# Varying a minibinder against aspartate/glutamate leucyltransferase

The target was aspartate/glutamate leucyltransferase from *Pseudoalteromonas atlantica*.

Target sequence: MKFGISQSFPCSYLPDEQETLLVYAEETEHNTYYEMLMAAGFRRSGAQVYRPHCGACTACQAIRVPVADFAPSKGQKRILKRNSDITVVLSEQDKAHYYSLYEKYINTRHQDGSMYPATPEQYASFAHGDWLDPLYIELHLSGELVGIAVTDALENALSAVYTFFEPSLAERSLGTFAVLQQISIAKRLNKQHLYLGYQIDNCQKMQYKRNFLPHERFIEQKWQLISKKDW

Starting binder sequence: QNPFDDPFKALWFDVDDDARVTVTGPGYLRTFTADDDDENASNEKLTAKQLRSLLKFILYVYFLMKQ

All structures and binding outcomes described here were predicted by computation, and none came from an assay.

## The binder's helix and first strand

Trial 1 made the helix substitutions Y60F/F63H/M65K. Binder Y60 had grazed target Q221, F63 had no stable partner, and M65 had rested against target M1, Y24, Y33, M36 and L37. The prediction was a slight improvement, and this variant became the parent sequence, the basis for further substitutions. Binder F60 met target F218 and Q221, H63 stayed free, and K65 retained target M1 and Y33. Removing the tyrosine hydroxyl may have eased aromatic packing, though no substitution was tested alone.

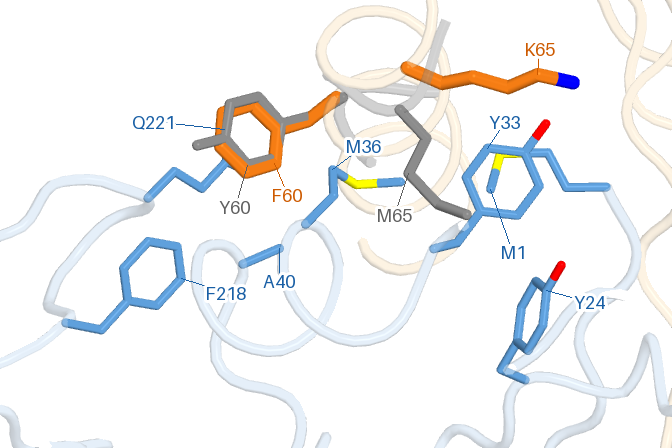
Binder M65K and Y60F near target M1, Y33, F218 and Q221, with old side chains gray, new ones orange and target residues blue. The close-ups each come from a single predicted structure, whose polar contacts are dashed; the discussion ignores those that don't recur across predictions.

Trial 2 introduced L11I/I58L/F60S. Binder L11, in the first strand, had contacted target I5 and shared a backbone hydrogen bond with it. In the helix, I58 had touched target F3 and L22, and F60 target F218 and Q221. The model suggested far looser binding, so the parent sequence was kept. No reliable pose emerged to show which substitution was responsible.

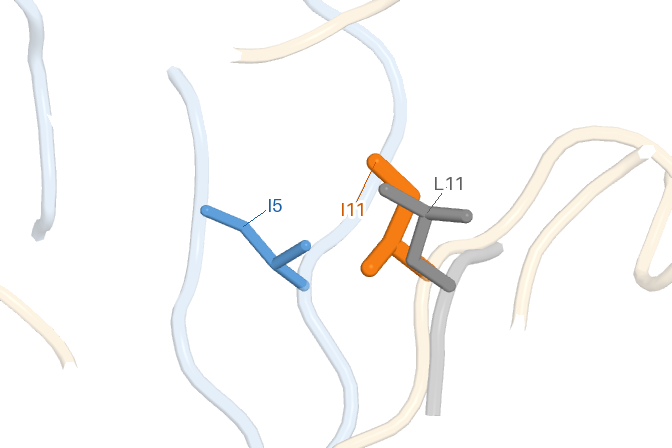
Binder L11I beside target I5.

## The binder's loops

Trial 3 tested K9S, replacing a loop lysine that lay against target Q7. Predicted affinity stayed about level, and the substitution was not adopted. The serine only brushed target I5 and Q7, suggesting that the long, charged side chain had contributed little.

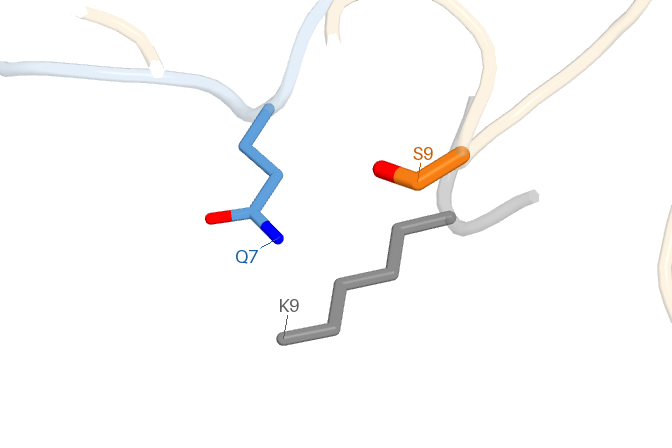
Binder K9S beside target Q7.

Trial 4 made A34E at a loop position with no lasting target contact. The complex was predicted to be about as tight as before, and the parent sequence stood. The glutamate also found no partner, so its charge was probably too distant to matter.

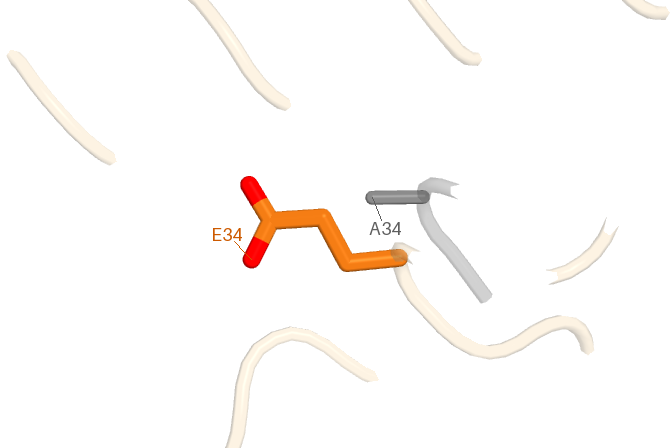
Binder A34E, with no target residue near enough to draw.

## Around the target's N-terminal strand

Trial 5 combined L54V/L55I/I58V in the helix. Binder L54 had touched target I5 and H53, I58 had touched target F3 and L22, and L55 had no regular partner. The computed result was an improvement, making this the parent sequence. Binder V54 kept target I5, V58 kept both partners, and I55 remained uninvolved. Smaller side chains may have let the helix settle more comfortably, although their separate effects were unresolved.

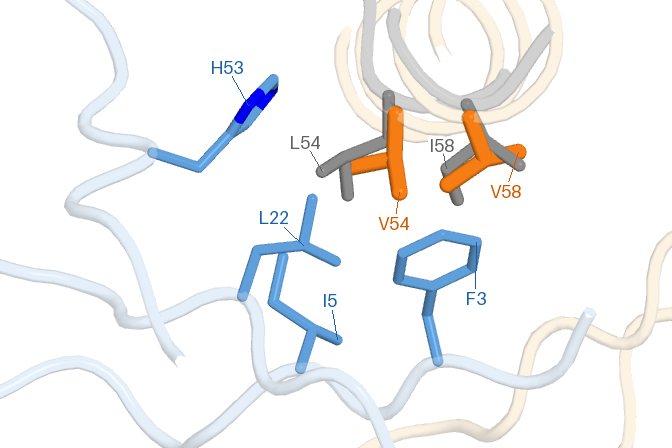
Binder L54V and I58V with target F3, I5, L22 and H53.

Trial 6 tried V15L in the first strand, where the valine's backbone had bonded to that of target M1. The modeled complex pointed to weaker binding, and valine was retained. Leucine preserved the bond and added packing against target M1, but binder W12 lost target A25 and binder V58 lost target L22. The extra bulk may have disturbed the surrounding fit.

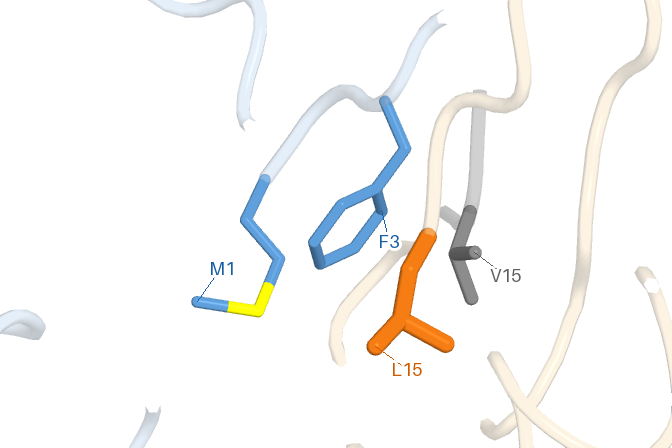
Binder V15L with target M1 and F3.

Trial 7 introduced K9I/L11F/W12F. Binder K9 had touched target Q7, L11 had paired with the backbone of target I5, and W12 had contacted target K2 and A25. Expected affinity was essentially flat, leaving the parent sequence in place. Binder I9 lay against target G4, I5 and V23, while both phenylalanines preserved their predecessors' contacts. Strand pairing uses backbone atoms, which may explain the tolerance.

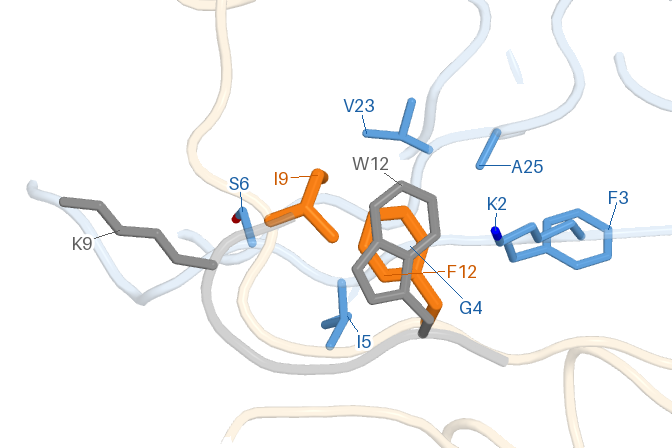
Binder W12F and K9I with target K2, G4, I5, V23 and A25.

## The middle of the helix and the loops

Trial 8 made F57S in the helix, where the phenylalanine had contacted target L22, F42, R51, H53 and Q221. The complex was predicted to be slightly tighter, and F57S joined the parent sequence. The serine hydrogen-bonded to target H53, which lost its bond to binder S53, and binder F8 gained contacts with target S6 and Q7. A small hydroxyl group apparently suited this partly polar site better than a large ring did.

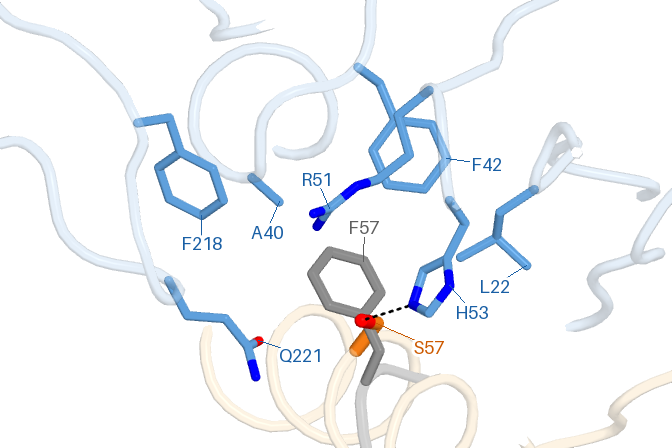
Binder F57S among target L22, F42, R51, H53 and Q221.

Trial 9 tested F8N/V58I/Y62F. Binder loop residue F8 had lain along target S6, Q7 and F9, hydrogen-bonding to Q7 through its backbone. Binder V58 had touched target F3 and L22, and Y62 had grazed target M1. The prediction was a setback, and the variant was dropped. Binder I58 kept both partners and F62 contacted target M1, but N8 disengaged and binder P3 and F4 left target L21. Rearrangement of this N-terminal loop was a plausible cause.

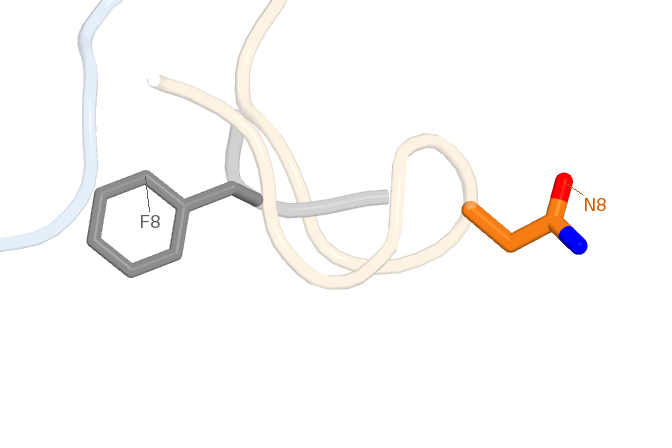
Binder F8N, with the old binder overlaid on the new pose and no target residue near enough to draw.

Trial 10 made K45F at a loop position that lacked a consistent target partner. Modeling suggested looser binding, so lysine stayed. The phenylalanine only skimmed target Q7, which lost a hydrogen bond to binder F8 and its contact with binder A10. The ring may have disrupted these interactions while offering little in return.

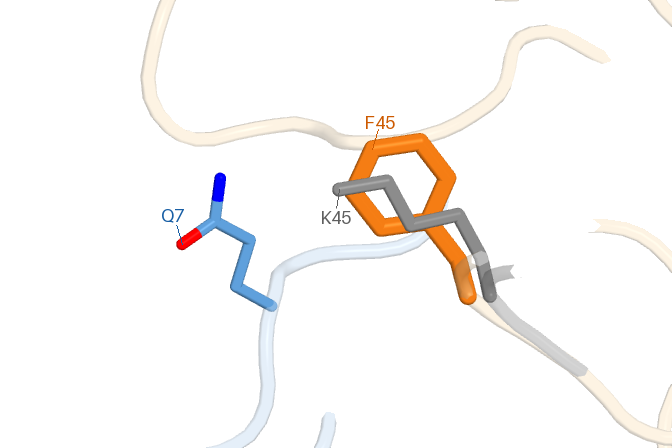
Binder K45F beside target Q7.

Trial 11 tested V58L alone, at the helix position facing target F3 and L22. Predicted affinity fell, and the parent sequence was kept. Leucine reached the same partners, but binder P3 moved from target F9 and L21 to target V23 and Q48. The site probably had room for little more than valine, so a longer side chain shifted the pose.

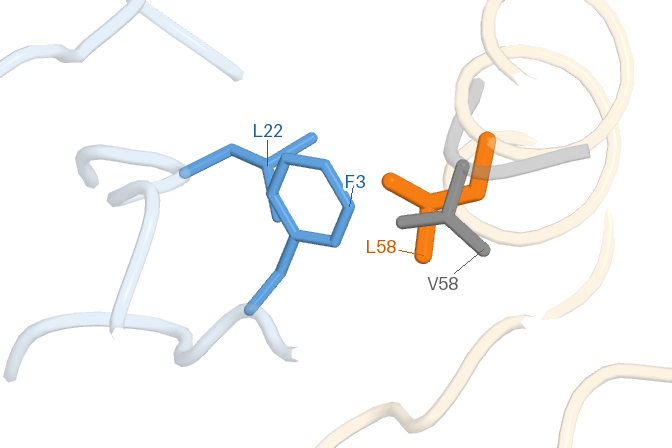
Binder V58L with target F3 and L22.

## The N-terminal loop, strand and helix together

Trial 12 introduced P3F/F13E/V54N. Binder P3 had contacted target F9 and L21, F13 had touched target I5 while pairing with the backbone of target F3, and V54 had touched target H53. The complex was predicted to be far looser, and the variant was discarded. The binder could not be placed reliably. Putting polar groups at two hydrophobic positions may have been costly, as may losing the rigid proline.

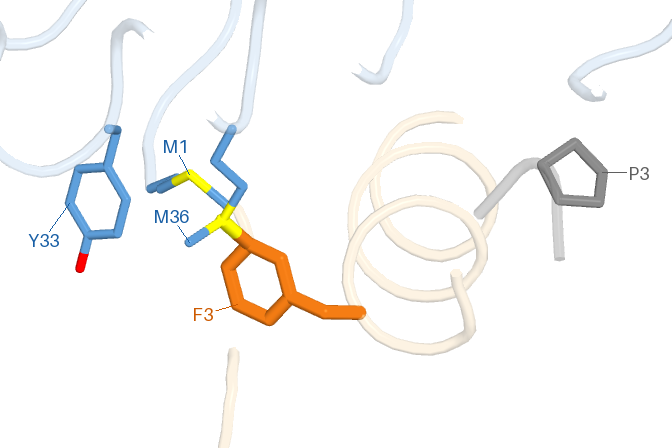
Binder P3F, with the old binder overlaid on the new pose, near target M1, Y33 and M36.

Trial 13 combined F8N/K9I/V54L. Binder F8 had engaged target S6, Q7 and F9, K9 had come to lie on target G4, I5 and V23, and V54 had touched target H53. The computed change was neutral and was not carried forward. Binder N8 kept backbone pairing with target Q7, I9 touched target G4 and I5, and L54 reached target I5, L22 and H53. Compared with trial 9, this suggested that an attached loop mattered more than a ring at position 8.

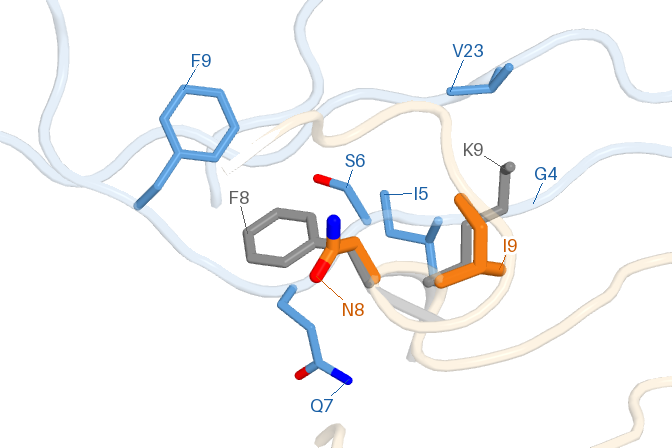
Binder K9I and F8N with target G4, I5, S6, Q7, F9 and V23.

Trial 14 made A10F/S53H/S57H. Binder A10 had paired with the backbone of target I5 and touched target Q7, while S53 had grazed target H53 and S57 had hydrogen-bonded to it. The model indicated much weaker binding, so the parent sequence stood. Binder F10 kept its pairing and contacted target I5, S6 and Q7. Both new histidines touched target H53, and binder H57 also met target L22 and bonded to target R51. These added contacts did not explain the loss, though crowding at formerly small residues was possible.

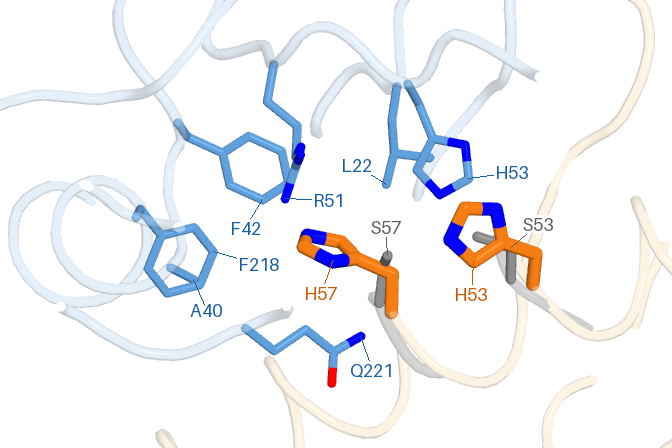
Binder S57H and S53H among target L22, R51 and H53.

Trial 15 tested F8H/K9N/D14L. Binder F8 had contacted target S6, Q7 and F9, K9 had contacted target G4, I5 and V23, and strand residue D14 had brushed target M1 and K2. Expected affinity went down, and the substitutions were set aside. Binder L14 remained peripheral, while H8 and N9 held no stable contacts, pointing to loop detachment as a likely cause.

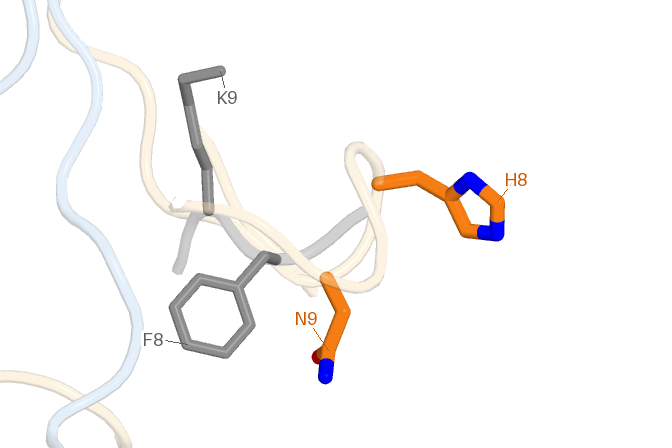
Binder F8H and K9N, with the old binder overlaid on the new pose and no target residue near enough to draw.

Trial 16 introduced D6E/D14L/S57L. Binder loop residue D6 had no regular partner, D14 had skimmed target M1 and K2, and S57 had bonded to target H53. The predicted complex was looser, and the parent sequence was retained. Binder E6 stayed free, L14 met target K2, and L57 touched target L22, R51 and H53 without the serine's hydrogen bond. This fitted a preference for a small polar residue at position 57, though the other substitutions may have contributed.

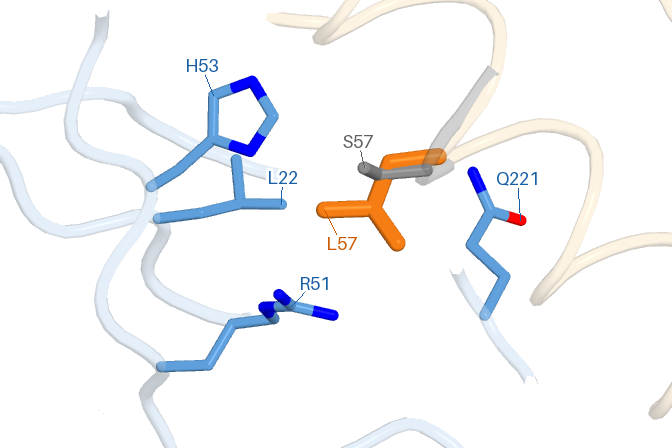
Binder S57L with target L22, R51, H53 and Q221.

Trial 17 made F8T/D14V/K65F. Binder F8 had engaged target S6, Q7 and F9, D14 had grazed target M1 and K2, and K65 had touched target M1, Y33 and M36, hydrogen-bonding to Y33. The prediction was a setback, and the variant was not kept. Binder T8 disengaged, V14 met target K2, and F65 added target L37 but lost the hydrogen bond. Either the loop's release or the missing bond could have outweighed the new packing.

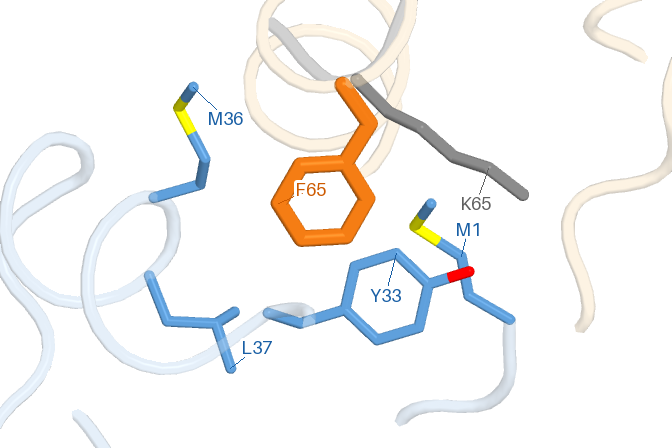
Binder K65F with target M1, Y33, M36 and L37.

## The whole interface

The best design came from trial 8 and carried L54V/L55I/F57S/I58V/Y60F/F63H/M65K. Its predicted binding ranked far above that of the starting binder, and its interface was modeled with moderate confidence.

Final binder sequence: QNPFDDPFKALWFDVDDDARVTVTGPGYLRTFTADDDDENASNEKLTAKQLRSVIKSVLFVYHLKKQ

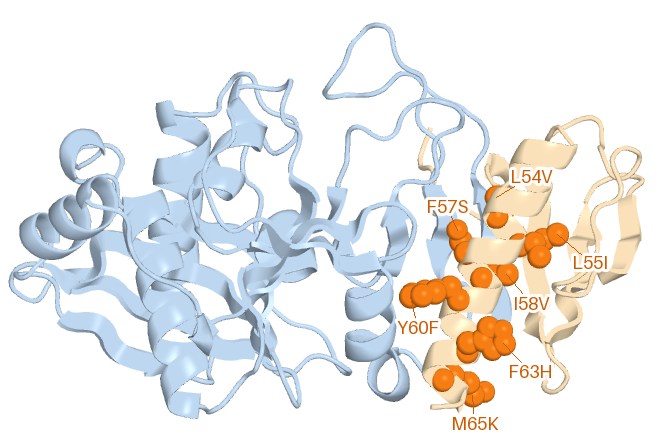
The final complex, with the target pale blue, the binder pale orange and side chains that differ from the start shown as orange spheres.

The predictions favored a binder strand whose positions 10, 11, 13 and 15 paired with the backbone of target I5, F3 and M1, preceded by a loop holding P3 and F4 against target L21 and F8 against target Q7. On the helix, they favored compact hydrophobic residues at 54 and especially 58, and a serine at 57 bonding to target H53. Binder F60, V61 and L64 covered the largely hydrophobic surface around target M36, L37, A40, F42 and F218, while K65 offered a hydrogen bond to target Y33.

The predictions disfavored leucine at binder positions 15 and 58, phenylalanine at 45, bulky residues at 57, and combinations that detached position 8. The largest predicted losses came from combinations that put polar residues at hydrophobic positions 13, 54 or 60, or enlarged the small residues at 10, 53 and 57 together.